# Tracing the interface between a helical minibinder and MGME1

The starting design was an 86-residue helical minibinder, rich in leucine, glutamate and alanine, which the prediction could not seat reliably anywhere on its target, human mitochondrial genome maintenance exonuclease 1 (MGME1, UniProt Q9BQP7).

Target sequence: VPQNWFPIFNPERSDKPNASDPSVPLKIPLQRNVIPSVTRVLQQTMTKQQVFLLERWKQRMILELGEDGFKEYTSNVFLQGKRFHEALESILSPQETLKERDENLLKSGYIESVQHILKDVSGVRALESAVQHETLNYIGLLDCVAEYQGKLCVIDWKTSEKPKPFIQSTFDNPLQVVAYMGAMNHDTNYSFQVQCGLIVVAYKDGSPAHPHFMDAELCSQYWTKWLLRLEEYTEKKKNQ

Starting binder: SPLEELLKEIEYLLKAVEWLLKYAEELYKRGDPELALYLARMALDFAEEAARLAEETGNPELIRRAKELIERAKELIEEIERALKK

Predicted starting complex, target first:
Amino acid sequence: VPQNWFPIFNPERSDKPNASDPSVPLKIPLQRNVIPSVTRVLQQTMTKQQVFLLERWKQRMILELGEDGFKEYTSNVFLQGKRFHEALESILSPQETLKERDENLLKSGYIESVQHILKDVSGVRALESAVQHETLNYIGLLDCVAEYQGKLCVIDWKTSEKPKPFIQSTFDNPLQVVAYMGAMNHDTNYSFQVQCGLIVVAYKDGSPAHPHFMDAELCSQYWTKWLLRLEEYTEKKKNQ
Amino acid sequence: SPLEELLKEIEYLLKAVEWLLKYAEELYKRGDPELALYLARMALDFAEEAARLAEETGNPELIRRAKELIERAKELIEEIERALKK
């Protein structure tokens, strides 16, 4: 049980955005800060087992590809992920500047993979937008807030080339979503809250993406785990 | 010693597999079979690696534990795959 428990939801906020909200999704800029990001907290609190599995995976990849081949592979994975998020932001933006969209960016296997998910996404409220939890002192950059099948969600888009992604991303995806959600729900830049999450895993070969819906109860359970990770991070930093 | 390091590596792998399977079972029970299947397949891969390493040691207890986890992972994968085909 975390010593510094804090609620994920804000009872003073509506879960229904104002009907008069602007038609342009929020994009709060990420500001340089001394407080930790969600991803840094998660990376710095990996268990010894997670670190060991990651190192074994790296060693196997280096054996197969060589050291230079592994570096090239990881650089390409990172670049493909960045391009995927850029394409999704462009697709989900309602602005008339869509003519600047690169058609080659839109023809990736990852974009094909999510098409059936995107048909169920509407009411986009935020894209690539910063969140800050002023009380718990952490920041993040969420991918998307939108309705999925009628439920307002924090949506997180993930890429996977194969069924064996990095162990870190597998275990921590729900924690990342709820950390963003909790920060958004208590961030003064936002006037509404979100109680559901969605993790979408897209595939390089265009195979149908897998959505993982998280209702409010599941989000609350993962929120407790996130608070423990944040507590562990804070304690580790004090002992340095 | 190189043998002591290998034994430690195997023990860490076995514990990680147990952890992965526990979470996969929990996710499956909660109605997220796609993520559960993904974790179960990862667990199987690591259990098979642990078994290969354990064979190098000749340690019958480590070999037994690794093979038990392989079977547990395979059973979970089959159960989830059957559920997903419905």
């Amino acid at each position: 049980v975390p010593q510094n428990w804090f609620p994920i939801f804000n009872p003073e906020r509506s879960d229904k955005p104002n009907a008069s909200d602007p038609s342009v999704p929020l994009k709060i800029p990420l500001q340089r800060n001394v407080i930790p990001s969600v991803t840094r907290v998660l990376q710095q609190t990996m268990t010894k087992q997670q670190v060991f599995l990651l190192e074994r995976w790296k060693q196997r990849m280096i054996l197969e590809l060589g050291e230079d081949g592994f570096k090239e592979y990881t650089s390409n994975v990172f670049l493909q992920g960045k391009r995927f998020h850029e394409a999704l932001e462009s697709i989900l933006s309602p602005q008339e500047t869509l003519k600047e969209r690169d058609e080659n960016l839109l023809k990736s296997g990852y974009i094909e993979s999510v098409q059936h998910i995107l048909k169920d996404v509407s009411g986009v409220r935020a894209l690539e937008s910063a969140v800050q939890h002023e009380t718990l002192n952490y920041i993040g950059l969420l991918d998307c807030v939108a309705e999925y099948q009628g439920k307002l969600c924090v949506i997180d888009w993930k890429t996977s080339e194969k069924p064996k992604p990095f162990i870190q991303s597998t275990f921590d995806n729900p924690l990342q979503v709820v950390a963003y959600m909790g920060a958004m729900n208590h961030d003064t830049n936002y006037s509404f809250q979100v109680q559901c999450g969605l993790i979408v895993v897209a595939y390089k070969d265009g195979s149908p993406a897998h959505p993982h819906f998280m209702d409010a109860e599941l989000c609350s359970q993962y929120w407790t785990k996130w608070l423990l990770r944040l507590e562990e991070y804070t304690e580790k930093k004090k002992n340095q | 010693s190189p043998l002591e390091e290998l034994l430690k590596e195997i023990e860490y792998l076995l514990k990680a597999v147990e952890w992965l399977l526990k979470y996969a079972e929990e996710l499956y029970k909660r109605g997220d079979p796609e993520l559960a299947l993904y974790l179960a397949r990862m667990a199987l891969d690591f259990a098979e690696e642990a078994a290969r390493l354990a064979e190098e040691t000749g340690n019958p207890e480590l070999i037994r534990r690794a093979k038990e986890l392989i079977e547990r992972a395979k059973e979970l994968i089959e159960e989830i795959e059957r559920a997903l085909k419905k």

All structures were predicted, and each effect came from comparing computed interfaces, with nothing measured. Each step edited the current lead, meaning the best design up to that point.

## Step 1: Y23L and R30K

With Y23L and R30K, the design was predicted to bind just as poorly as the start. In binder helix 1, an aromatic ring gave way to a smaller aliphatic group, and one positive side chain replaced another. Neither design had a trustworthy placement, so there were no contacts to interpret, and the edits were dropped.

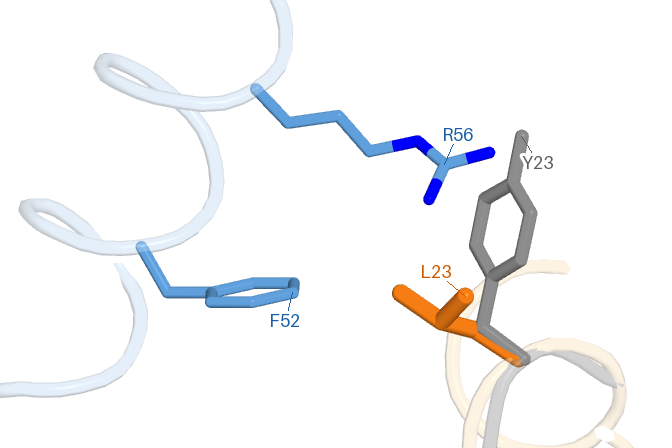
Y23L near target F52 and R56, with the earlier binder superposed on the new pose, the old side chain gray, the new one orange and target residues blue. Here and below, any dashes link polar atoms that lie close in one sampled model; the text counts only contacts that most of the models share.

## Step 2: Y38I

Introducing Y38I left predicted binding as weak as before. Exchanging this helix 2 tyrosine for a compact, branched hydrophobe still gave the binder no definite site, and the starting design remained the current lead.

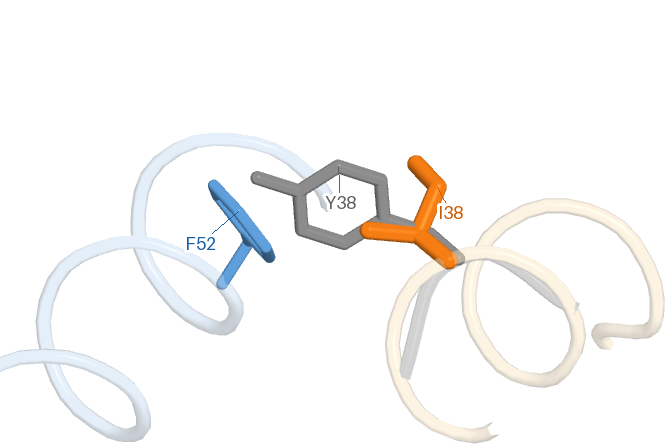
Y38I and target F52, with the earlier binder superposed on the new pose.

## Step 3: A16S and Y38W

Against the current lead, the computed outcome of A16S with Y38W was flat. Helix 1 gained a small hydroxyl and helix 2 a larger ring, but the placement stayed uncertain and neither edit was kept.

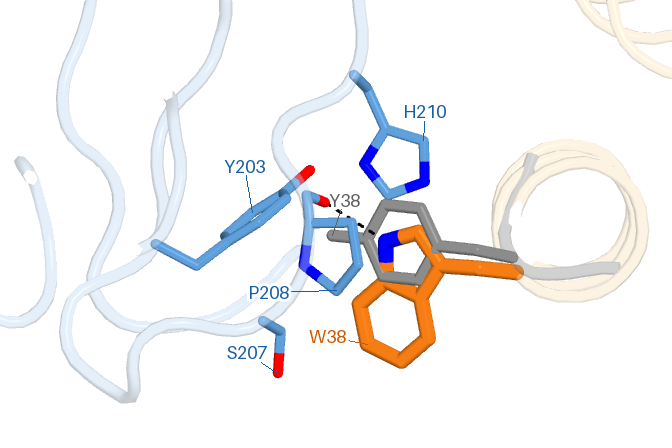
Y38W in an overlay on the new pose, with target Y203, S207, P208 and H210.

## Step 4: A16S and L35Y

Pairing A16S with L35Y neither helped nor hurt predicted binding. Tyrosine offered helix 2 a ring and a hydrogen-bonding group that leucine lacked, yet no credible interface emerged. The starting sequence stayed in place.

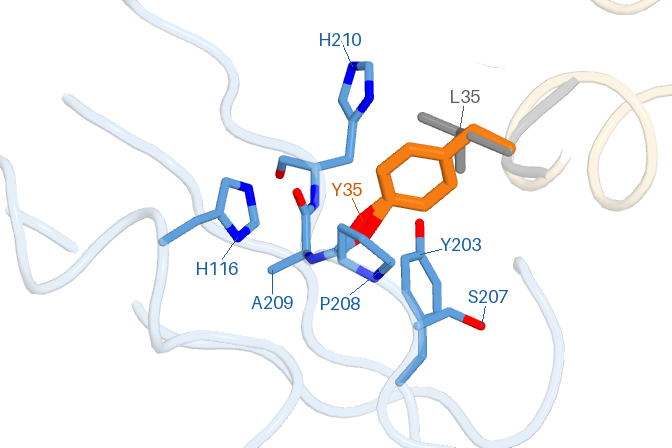
L35Y in an overlay on the new pose, with target H116, Y203 and S207 through H210.

## Step 5: Y12D, E34W and L35Y

With Y12D, E34W and L35Y, the design was predicted to bind far more tightly, and it became the current lead. There was now a pose to read. On binder helix 1, D12 lay against target F52. On helix 2, W34 rested on target strand residues H210 and H212, while binder Y35 packed against target F171 and P174 and hydrogen-bonded to the target backbone at T170 and F171.

Tyrosine plausibly suited that spot because it could cover a nonpolar surface while satisfying backbone polar groups. However, L35Y had achieved nothing alongside A16S, so the credit belonged to the three edits together.

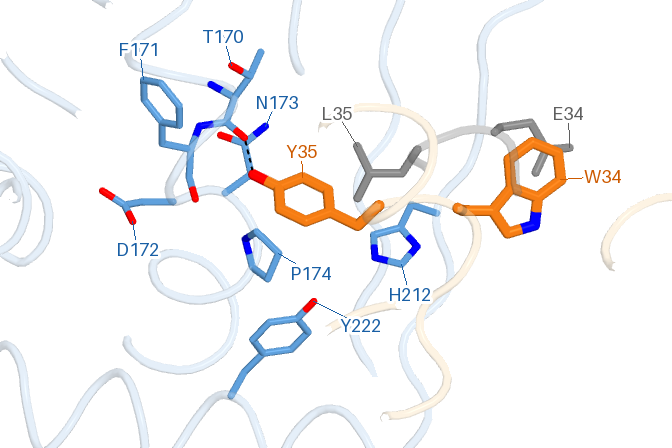
L35Y and E34W with target T170 through P174, H212 and Y222.

## Step 6: A16V, W19H and D45H

Introducing A16V, W19H and D45H lowered predicted binding sharply, and the set was discarded. In the current lead, binder A16 nestled among target Q49, F52 and L53, binder W19 covered target Q49 and Q50, and binder D45 formed a salt bridge with target R60.

The variant sat differently, with V16 against target P163 and F166, H19 just grazing target R56, and H45 on target Y203. Crowding at position 16, a smaller ring at 19 or the lost charge at 45 could each have unsettled the earlier arrangement.

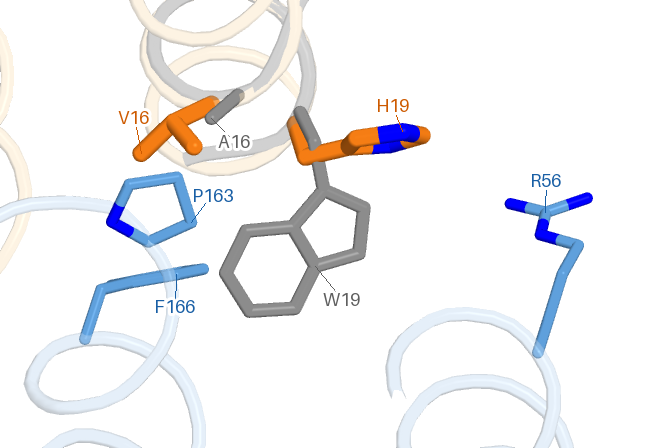
A16V and W19H in an overlay on the new pose, with target R56, P163 and F166.

## Step 7: L20W, L27I and E49W

The computed outcome of L20W, L27I and E49W was negative for binding, so the current lead stood. Binder L20 had lain against target L53 and F171, and binder L27 against target Y222, while binder E49 paired with target R56 and R60.

Again the pose changed. The new W20 met target F52, E55 and R56, whereas I27 only brushed target E67 and W49 hardly reached target Q49. Tryptophan may have been too bulky at position 20, and at 49 it could not replace the salt bridges, but these effects were not separated.

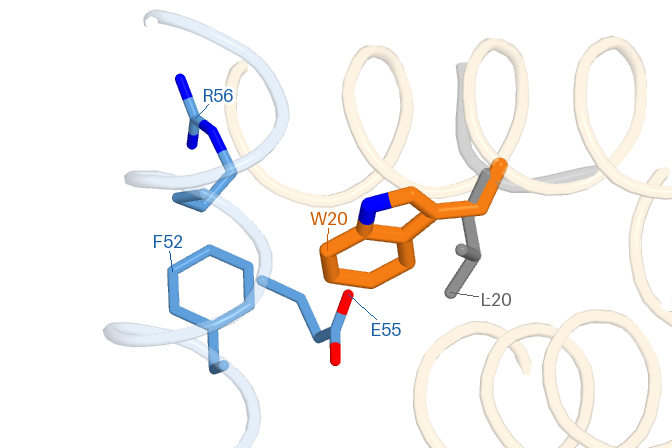
L20W in an overlay on the new pose, with target F52, E55 and R56.

## Step 8: A16S, Y23E, R30K and Y38L

Together, A16S, Y23E, R30K and Y38L helped predicted binding, and all four were carried forward. Binder S16 stayed against target F52 and L53 but lost Q49. Binder Y23 had skimmed target F171, whereas its glutamate replacement found no consistent partner. Binder K30, like the arginine before it, held a positive charge near target K225, and binder L38 touched target T170 more lightly than the tyrosine had. These contacts did not explain the gain.

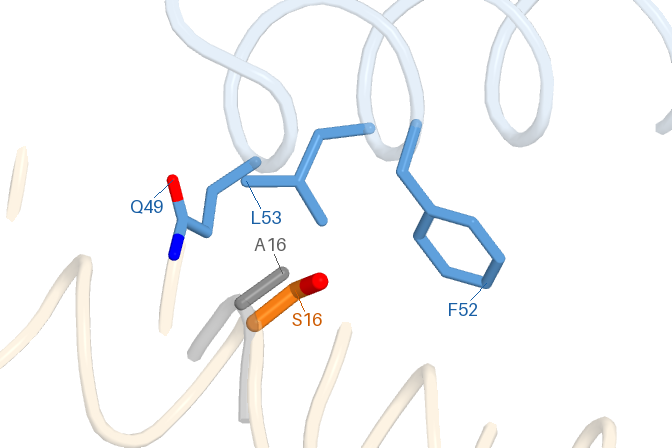
A16S beside target Q49, F52 and L53.

## Step 9: L38F and R41E

With L38F and R41E, the design was predicted to bind far more loosely, and both edits were rejected. Binder L38 had made only glancing contact with target T170, and binder R41 had no stable partner on the target, yet the variant could no longer be placed reliably. A rigid ring or the charge reversal might have disturbed how helix 2 sat, although the old contacts gave little warning.

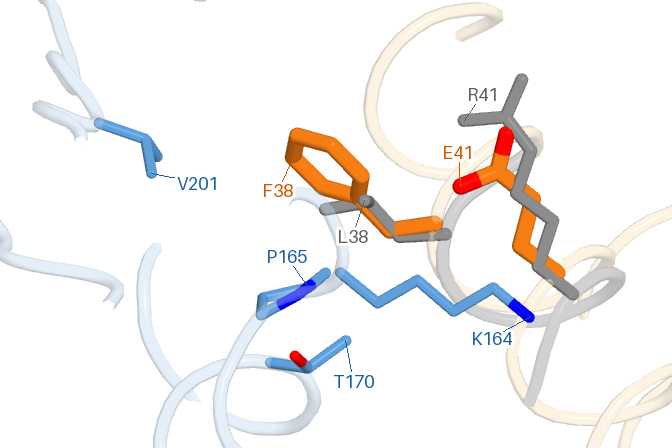
L38F and R41E with target K164, P165, T170 and V201.

## Step 10: E23M and L38F

Introducing E23M and L38F lowered predicted binding greatly, leaving the current lead unchanged. Binder E23 had no lasting target contact to lose and L38 only a marginal one, but the defined pose vanished again. As the edit common to both losses, L38F was the natural suspect, though it was never tried alone. Ring size was an incomplete explanation, since tyrosine had occupied this position in the step 5 design.

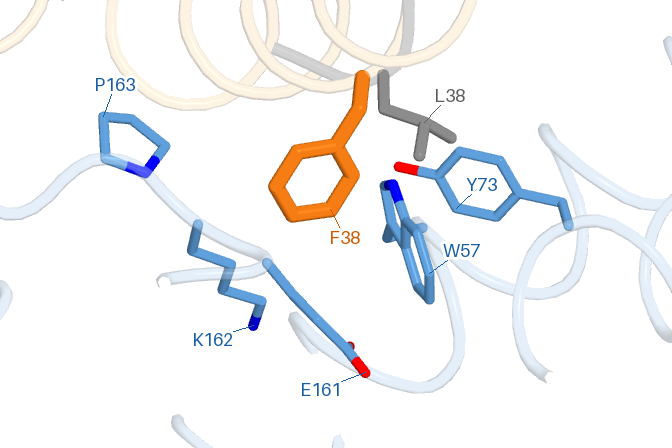
L38F in an overlay on the new pose, with target W57, Y73 and E161 through P163.

## Step 11: W34Y and L38W

Against the current lead, the computed outcome of W34Y with L38W was strongly negative, and neither was kept. Binder Y34 retained the tryptophan's contacts with target H210 and H212 but lost V201. Binder W38 lay on target P165 and F166, where leucine had grazed target T170.

Changes spread across the interface. Binder S16 exchanged target F52 for Q49, binder F46 lost target R60, and binder W19 and D32 picked up target F171 and H212, respectively. The large ring at 38 may have nudged the helices into a poorer fit despite those new contacts.

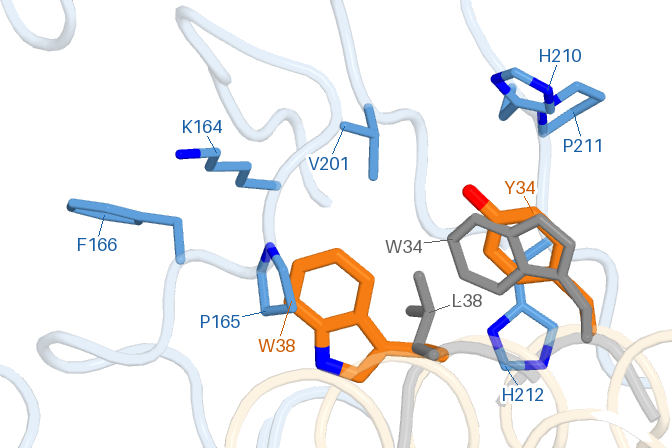
W34Y and L38W with target K164 through F166, V201 and H210 through H212.

## Step 12: E9L, K30M and E49D

The combination of E9L, K30M and E49D helped predicted binding greatly and became the current lead. Binder position 9 gave up a salt bridge to target R56, and its leucine packed against target F52 and R56 instead. Binder M30 removed the positive charge beside target K225, lay along target Q221, Y222 and K225, and made a backbone hydrogen bond to that glutamine. The shorter binder D49 kept both salt bridges to target R56 and R60, though it packed only against the latter.

Elsewhere, binder E26 now paired with target K225, and binder S16 and W19 gained target Q49 and F171, respectively, while binder F46 lost target R60. Relieved repulsion and added nonpolar packing offered a reasonable explanation, but no edit was isolated.

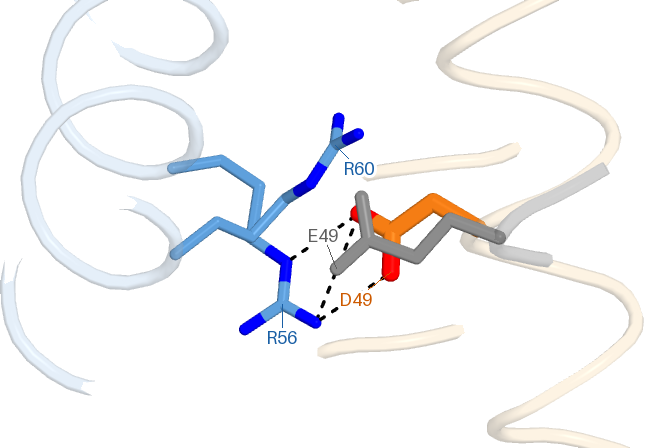
E49D with target R56 and R60.

## Step 13: W34S

With W34S, the design was predicted to bind much like the current lead, which was retained. Binder W34 had covered target V201, H210 and H212 and hydrogen-bonded to H210. Serine replaced all that with a hydrogen bond to target H212.

Binder Y35 gained a hydrogen bond to the target T170 backbone and binder F46 reached target F166, while helix 1 lost contacts with target T47, F52 and R56. The gains may have offset the losses. The ring at 34 was apparently dispensable here, which cast more suspicion on L38W in step 11.

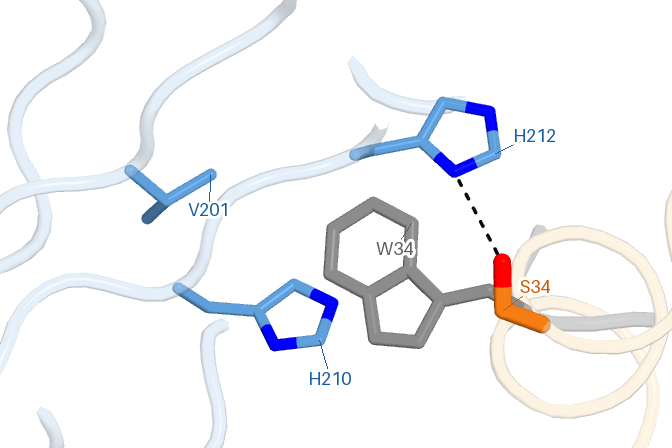
W34S with target V201, H210 and H212.

## Step 14: F46Y

Introducing F46Y left predicted binding essentially intact, and the edit was not adopted. Binder F46 had sat among target L53, R56, W57 and I167. Tyrosine kept the first two and hydrogen-bonded to the target L53 backbone, apparently trading nonpolar coverage for a polar contact. Binder E23 took up contact with target F171 as binder L20 lost it, binder Y35 engaged target N173, and binder M30 lost its hydrogen bond to target Q221.

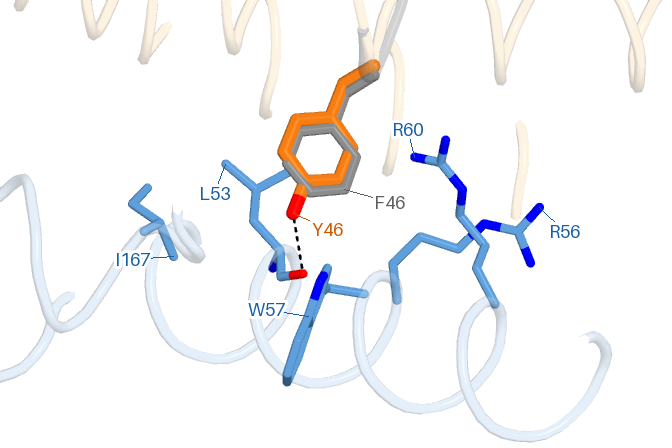
F46Y among target L53, R56, W57, R60 and I167.

## The resulting design and what the target favored

The best design overall came from step 12. Relative to the start, it carried E9L, Y12D, A16S, Y23E, R30M, E34W, L35Y, Y38L and E49D, and it had a confidently modelled interface with far better predicted binding.

Final binder: SPLEELLKLIEDLLKSVEWLLKEAEELYKMGDPWYALLLARMALDFAEDAARLAEETGNPELIRRAKELIERAKELIEEIERALKK

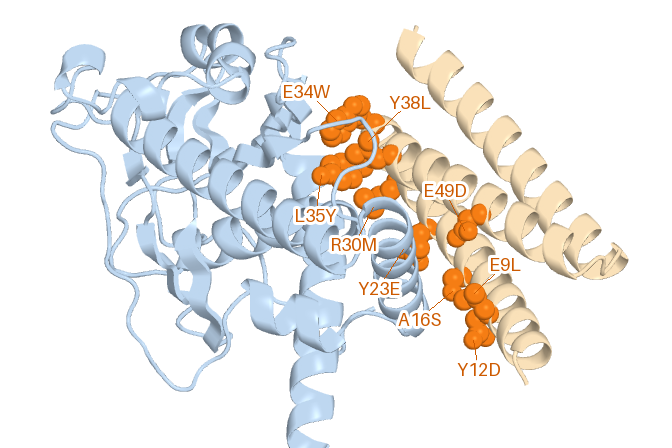
The final complex, with the target pale blue, the binder pale orange and side chains that differ from the start as orange spheres.

The predictions favored a largely nonpolar face spanning two binder helices. Binder L9 and L13 covered target F52, with a small residue close by at binder position 16. Binder W19, L20, L39, M42 and F46 spread over the target patch around L53, I167 and F171, and binder Y35 fitted against target T170, P174, I199 and H212.

Around that face, they favored complementary charge: acids at binder 45 and 49 for target R60 and R56, and a neutral, flexible side chain at binder 30 with an acid at 26 for target K225. Binder L27 and D32 met target Y222. Binder position 34 accepted serine as well as tryptophan, and 46 accepted tyrosine as well as phenylalanine.

The warnings were less certain, because all came from combined edits. The predictions disfavored designs that added bulk at binder 16 or 20, shrank the ring at 19, removed the acids facing the target arginines, or replaced leucine at 38 with phenylalanine or tryptophan.